The starting design is a 120-residue nanobody aimed at a hydrolase, of which the chain below may be only one domain. An interface score taken from a structure prediction model underlies every effect described here, so poses and outcomes alike are computed, not measured.

Target sequence: MIYCFDIDGTICTLTFNSSYEKAQPFPEMLKKINSLYDEGHRIIFFTARGCTSGIDHTDLTLRQLEEWGVKYHELIMNRKPHYDLLVDDKAINVEDFKRATGLK
Starting nanobody: QVQLQESGGGLVQAGGSLRLSCAASGRTSNLFDMAWFRQTPGKEREFVAAIRLGDGNALYADSVKGRLTISRGNAKNTVSLQMNVLKPDDTAVYYCAAYDGEGNRITLYWGQGTQVTVSS

A model of the two together, with the target as the first chain:
Amino acid sequence: MIYCFDIDGTICTLTFNSSYEKAQPFPEMLKKINSLYDEGHRIIFFTARGCTSGIDHTDLTLRQLEEWGVKYHELIMNRKPHYDLLVDDKAINVEDFKRATGLK
Amino acid sequence: QVQLQESGGGLVQAGGSLRLSCAASGRTSNLFDMAWFRQTPGKEREFVAAIRLGDGNALYADSVKGRLTISRGNAKNTVSLQMNVLKPDDTAVYYCAAYDGEGNRITLYWGQGTQVTVSS
């Protein structure tokens, strides 16, 4: 499969005032993503970091993914719009994903 | 398409040194970073070091600071990892990675890895 994950609130904590350097990883989520990668699934990260402010957070984001040890094929920056709710036939929220995959 | 070839792995005694190399070939015009990762059996792959190809600015994992040095090689899109004062804990498969940036998409390419074994 091809999985597309958000970053903030999905694989790491939300931060105040876009202080993304303070984000803390969710170890069990990262472990699950790495398992999917090792099973041959394609992993994409798609983030809204910087889309409203216009600040480019690419270097920080790459460093965090490196430090957190998560496996992925692609990172998409500076394209995801801000929204309050995504309605899509191929979407799952984080809590439902955790239940479906036995996390927590 | 980018292909990565690692070299320089092998067996070394603790306290010894090795130099790993990685060369990128294929469609390399958009590569902007290259990196080393390592993996021990039964553990998660971990970051070791990265370098910006344009300016040589380097980043290191805390566990390897002062002992391992990433640098750009003589050939374009080549990097090396100088490994000094090696410890048994440095035993792992070392993977080269390259970061391709096209538009808003960053794509990772991986080598097949080279084994480093540090005997006590």

In the modelled pose, the binder's CDR3 runs along the target's strand residues Glu74 and Leu75 and the loops on either side. Backbone hydrogen bonds link binder Leu108 to target His73, Ile106 to Leu75 and Asn104 to Met77. Binder Arg105 forms a salt bridge with Glu74. The other half of the site is a target helix: binder Phe32, Tyr99 and Ile106 pack against Leu62, Leu59 against Arg63, and Arg52 pairs with Asp59. Each variant below starts from the parent sequence, meaning the best design so far, and its changes are kept only if it ranks better.

The first variant combines Tyr99 to Arg and Thr107 to Asp, both in CDR3. Tyr99 packs on target Leu62 and hydrogen-bonds to Glu66, while Thr107 only grazes His73 and Glu74. The pair ranks far worse than the parent sequence, which stays. The model gives no reliable placement for the variant, so there are no new contacts to read. One plausible factor is that Asp107 puts a negative charge near Glu74, which is also negative.

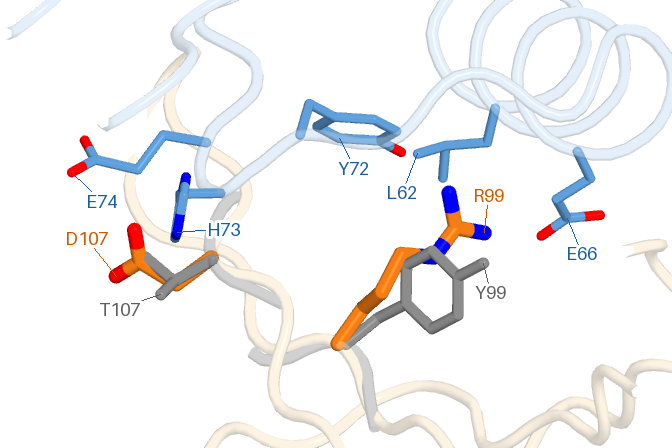
Tyr99 to Arg and Thr107 to Asp, laid onto the earlier design's pose, near target Leu62, Glu66, Tyr72, His73 and Glu74; old side chains are gray, new ones orange and target residues blue. In every panel, a dashed line is a polar contact in that particular model; only those that persist from model to model count as bonds in the text.

Next come Leu59 to Ser in CDR2 and, again at the CDR3 tyrosine, Tyr99 to Asp. Leu59 packs on target Arg63. This variant is computed to be highly unfavorable, and the parent sequence is unchanged. Its pose is also unreliable. Asp99 would swap an aromatic ring for an acid close to Glu66, a likely source of repulsion, though Ser59 could share the blame.

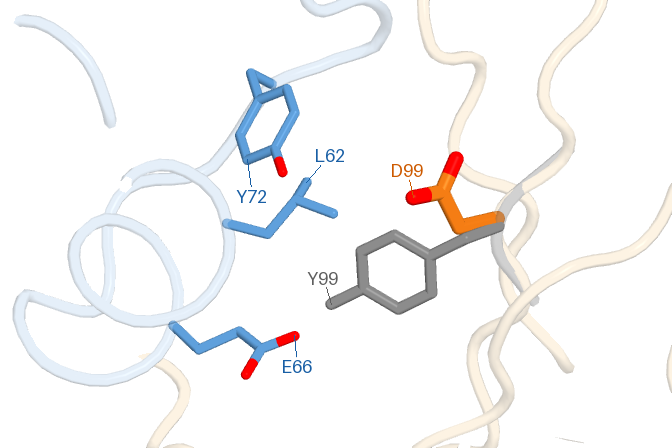
Tyr99 to Asp, laid onto the earlier design's pose, with target Leu62, Glu66 and Tyr72.

Another variant joins Leu31 to Ile in CDR1, where the leucine has no steady target contact, with Thr107 to Glu. It underperforms the parent sequence in silico by a wide margin and is dropped. No dependable interface is predicted. Glu107, like an aspartate there, would bring negative charge toward Glu74, which may well hurt.

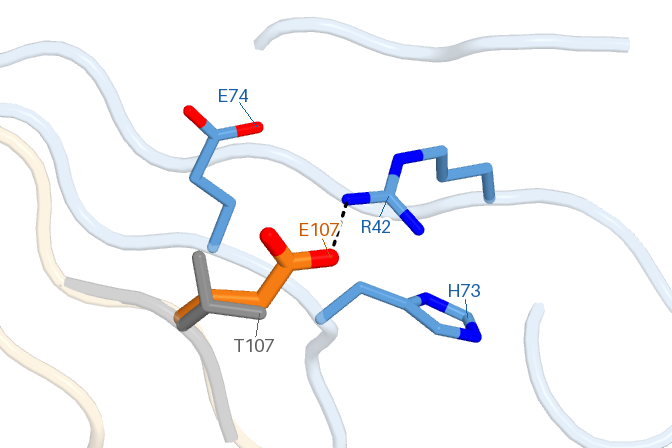
Thr107 to Glu, with target Arg42, His73 and Glu74.

Staying in CDR3, the next variant has Asn104 to Ser and Thr107 to Tyr. Besides its backbone bond to Met77, Asn104 packs on target Arg79. The result ranks far worse, so the parent sequence stands. With no trustworthy pose, the cause is open; serine is smaller than asparagine and probably offers Arg79 less to pack against.

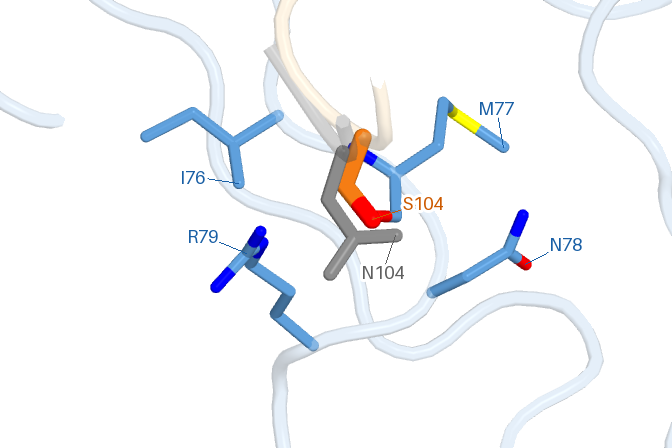
Asn104 to Ser, with target Ile76, Met77, Asn78 and Arg79.

Arg105 to Asp and Leu108 to Phe are tested together. Arg105 packs on Glu74 and forms the salt bridge with it, and Leu108 packs on target Tyr72. The pair is computed to be far less favorable than the parent sequence, which is retained. The binding pose can't be trusted, but charge suggests a reason: Asp105 would replace attraction to Glu74 with repulsion. What Phe108 contributes can't be separated.

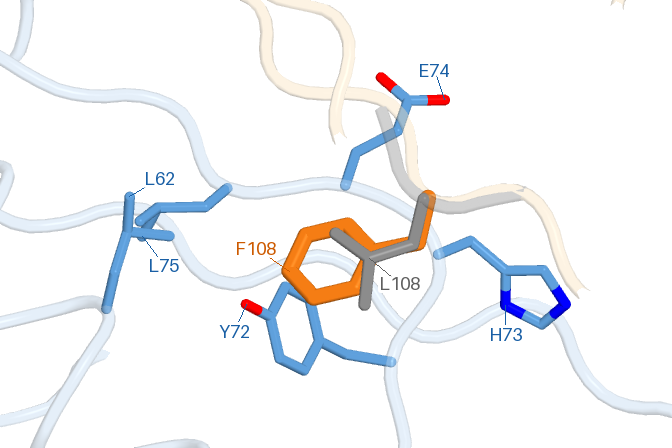
Leu108 to Phe, laid onto the earlier design's pose, with target Leu62, Tyr72, His73, Glu74 and Leu75.

Asn104 to Met comes with Ile106 to Leu. Ile106 packs on target Leu62 and Leu75, between the helix and the strand. The variant ranks far worse, and neither change is carried forward. The prediction settles on no clear pose, and contacts don't explain the size of the drop, since leucine is as greasy as isoleucine.

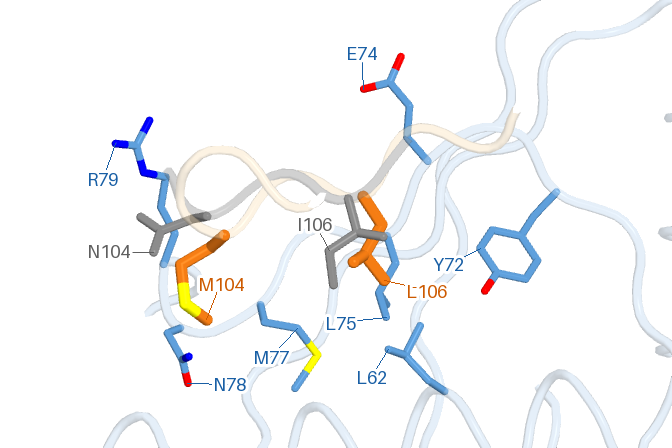
Asn104 to Met and Ile106 to Leu, laid onto the earlier design's pose, with target Leu62, Tyr72, Glu74, Leu75, Met77, Asn78 and Arg79.

Now three changes at once: Phe32 to Tyr in CDR1, where the phenylalanine packs on Leu62, plus Tyr99 to Arg and Asn104 to His in CDR3. In silico the variant falls far behind the parent sequence, which remains in place. Again the interface is too uncertain to read. Losing the Tyr99 ring from the Leu62 surface is a reasonable suspect, but the test doesn't isolate it, and it says little about His104 alone.

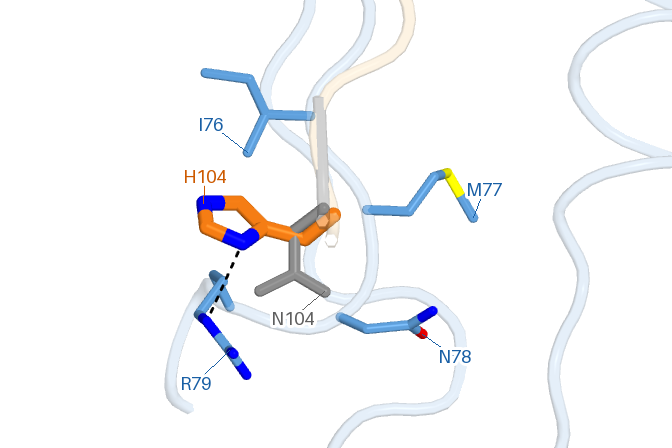
Asn104 to His, with target Ile76, Met77, Asn78 and Arg79.

In CDR2, Arg52 to Gly is paired with Leu59 to Pro. Arg52 holds the salt bridge to target Asp59, and Leu59 packs on Arg63. This one is strongly unfavorable by computation, and the parent sequence continues. No solid pose emerges. Glycine has no side chain with which to answer Asp59's charge, which probably contributes.

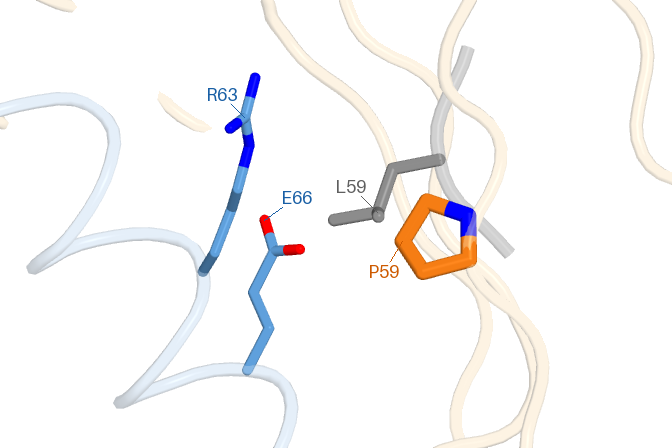
Leu59 to Pro, with target Arg63 and Glu66.

The following variant carries Asp33 to Lys in CDR1 and Gly54 to Ser in CDR2. Neither original residue has a steady target contact. It ranks better than the parent sequence, so both changes are carried forward. Lys33 now forms a salt bridge with target Glu66, and opposite charges are the likely reason for the gain. Ser54 still touches nothing steadily. Elsewhere, Asn104 also packs on Met77, while binder Glu44 sits near Asp38, a like charge.

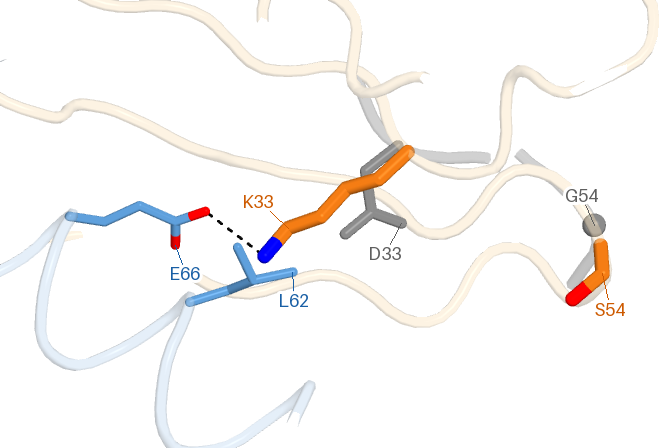
Asp33 to Lys and Gly54 to Ser, with target Leu62 and Glu66.

On that new parent sequence, Leu59 to Tyr, Asn104 to His and Thr107 to Leu go in together. At this point Leu59 packs on Arg63, Asn104 on Met77 and Arg79, and Thr107 barely reaches His73 and Glu74. The trio outperforms the parent in silico and replaces it. Tyr59 packs on both Arg63 and Glu66 and hydrogen-bonds to Glu66; His104 keeps its backbone bond to Met77 and adds a hydrogen bond to Arg79; Leu107 packs on Glu74. The larger, partly polar side chains at 59 and 104 probably help, but no single change can claim the gain.

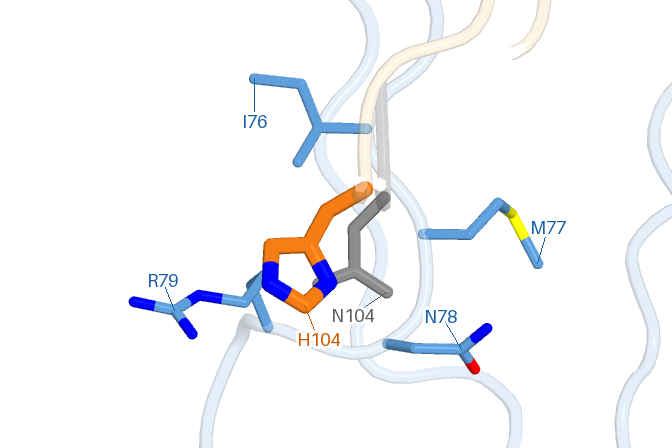
Asn104 to His, with target Ile76, Met77, Asn78 and Arg79.

Arg52 to Lys and Leu108 to Ser then test the Asp59 salt bridge and the Tyr72 packing. The variant ranks worse, and the parent sequence is kept. Lys52 makes no steady contact despite its positive charge. Ser108 hydrogen-bonds to the backbone of Tyr72 and keeps its own backbone bond to His73, but it no longer packs on Tyr72, and Tyr99 loses its packing on Leu62. Less contact overall is the simplest inference.

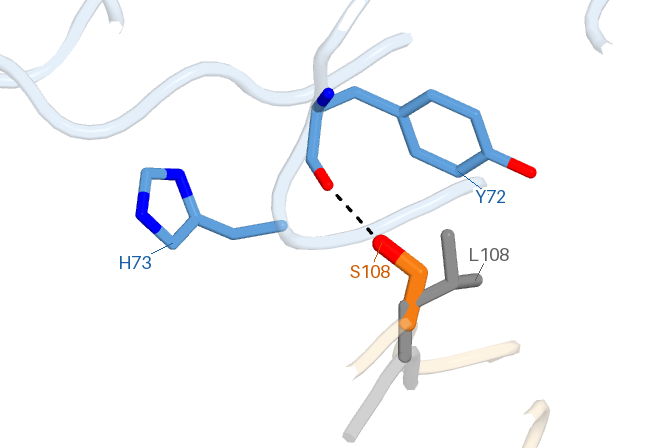
Leu108 to Ser, with target Tyr72 and His73.

Three recently changed positions move again: Lys33 to His, Tyr59 to Glu and His104 to Arg. In the parent sequence they contact Glu66, Arg63 with Glu66, and Met77 with Arg79, respectively. The outcome is far worse, so none is adopted. His33 packs on Leu62 and hydrogen-bonds to Glu66, Glu59 keeps only its packing on Arg63, and Arg104 packs on Met77, Asn78 and Arg79. Two positive side chains, Arg104 and Arg79, side by side may be part of the problem.

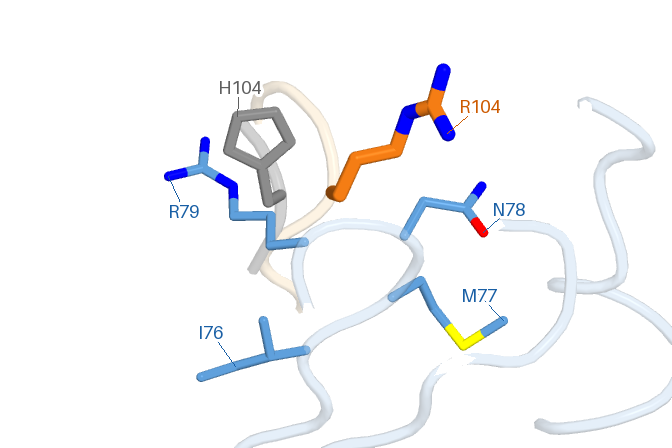
His104 to Arg, with target Ile76, Met77, Asn78 and Arg79.

The same three positions are revisited with Lys33 to Arg, Tyr59 to Leu and His104 to Asn. This variant underperforms in silico, though less severely than the last, and the parent sequence holds. Arg33 retains the Glu66 salt bridge and packs on Leu62. Leu59 touches only Arg63, and Asn104 packs on Arg79 without the side-chain hydrogen bond. Those lost polar contacts at 59 and 104 are the likeliest explanation.

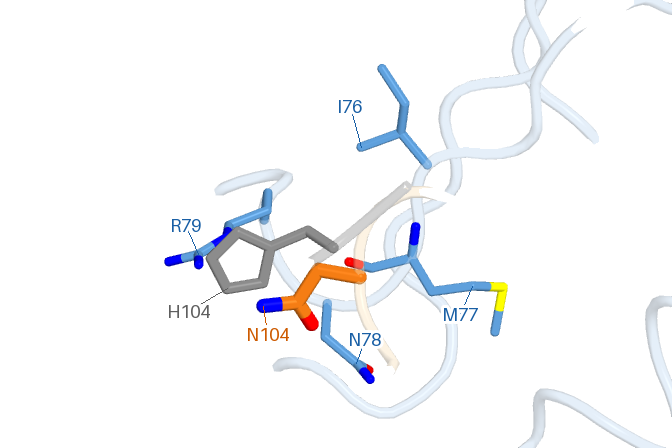
His104 to Asn, with target Ile76, Met77, Asn78 and Arg79.

Arg52 to Ile and Leu108 to Phe come next, altering the Asp59 salt bridge and the Tyr72 packing once more. The pair is computed to be unfavorable, and the parent sequence is unchanged. Phe108 keeps both the packing on Tyr72 and the backbone bond to His73, and Tyr99 gains packing on Glu66. Ile52, however, has no steady contact; an uncharged side chain can't pair with Asp59, which probably matters more here.

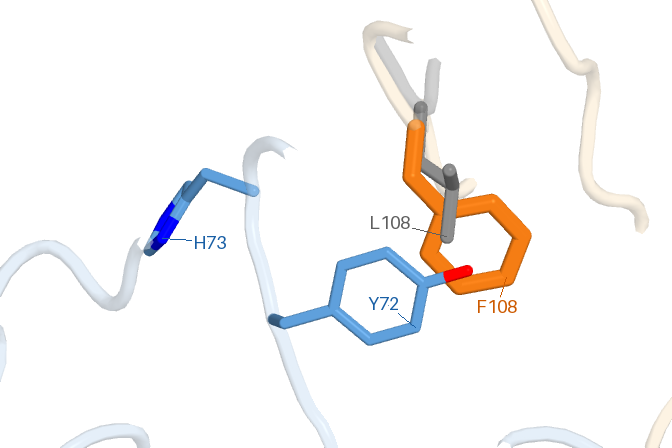
Leu108 to Phe, with target Tyr72 and His73.

Phe32 to Leu in CDR1 is combined with Gly101 to Arg in CDR3. Phe32 packs on Leu62, and Gly101 has no steady target contact. The variant ranks better and becomes the parent sequence. Leu32 only brushes Leu62, but Lys33 now packs there, and Arg101 hydrogen-bonds to Thr58. His104 gives up its hydrogen bond to Arg79 for one to the backbone of Asn78, and packs on that residue. Arg101's added polar reach is a plausible source of the gain, though the two changes aren't separated.

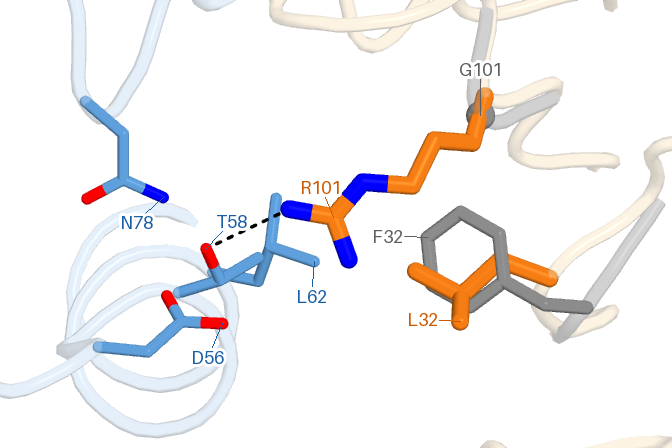
Gly101 to Arg and Phe32 to Leu, with target Asp56, Thr58, Leu62 and Asn78.

The last variant has Arg52 to Tyr and Tyr59 to Glu, replacing the Asp59 salt bridge and the contacts with Arg63 and Glu66. It ranks about level with the parent sequence, which is retained. Tyr52 packs on Asp59 and hydrogen-bonds to it. Glu59 forms a salt bridge with Arg63 but lies near the like-charged Glu66, so gain and cost may roughly cancel.

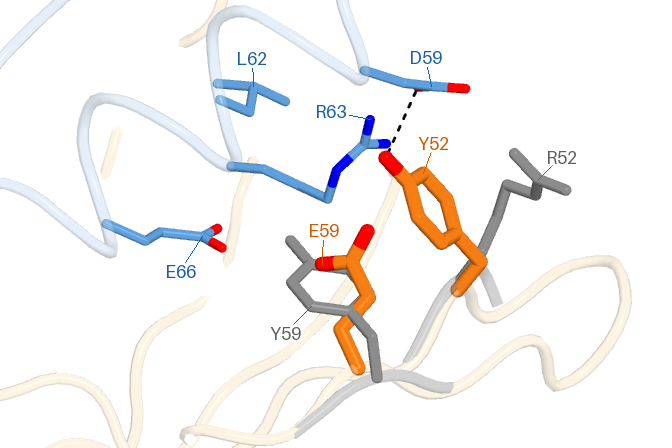
Tyr59 to Glu and Arg52 to Tyr, with target Asp59, Leu62, Arg63 and Glu66.

The overall best is therefore the variant with Leu32 and Arg101, which also carries Lys33, Ser54, Tyr59, His104 and Leu107. It ranks far better than the starting design, with a confidently predicted interface.

Final nanobody: QVQLQESGGGLVQAGGSLRLSCAASGRTSNLLKMAWFRQTPGKEREFVAAIRLSDGNAYYADSVKGRLTISRGNAKNTVSLQMNVLKPDDTAVYYCAAYDREGHRILLYWGQGTQVTVSS

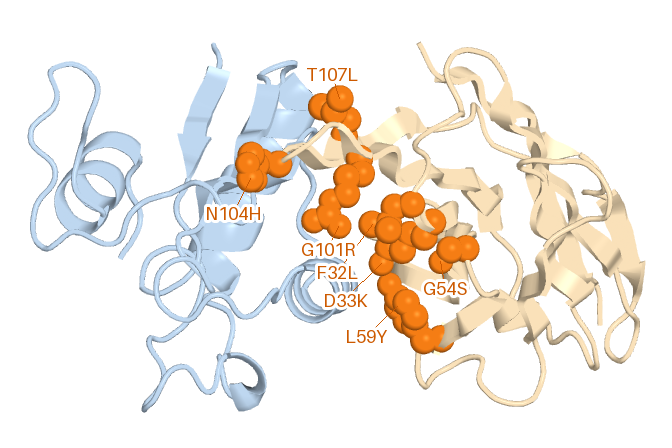
The whole final complex, target pale blue and binder pale orange, with the side chains that differ from the start as orange spheres.

So what does this target want? The predictions favor a binder that answers its charged helix and lines its strand with CDR3. Near Glu66, position 33 suits a positive side chain, with lysine in the best design, and position 99 suits tyrosine; Arg and Asp there appear only in variants that rank far worse. Position 52 should engage Asp59: arginine does so by charge and tyrosine appears comparable, whereas Gly, Lys and Ile all occur in losing variants. At 59, tyrosine serves Arg63 and Glu66 together, and glutamate may be tolerable, depending on its partners.

Along the strand, keep Arg105 opposite Glu74, Ile106 against Leu62 and Leu75, and Leu108 on Tyr72. At 104, histidine looks best for the Met77 to Arg79 loop, but it also appears in one poor combination. At 107, leucine is the favored choice, and acids facing Glu74 are best avoided. Arg101 is promising for reaching Thr58. Most of these changes were tested in company, so treat each preference as a lead to test alone, and binding itself remains to be shown.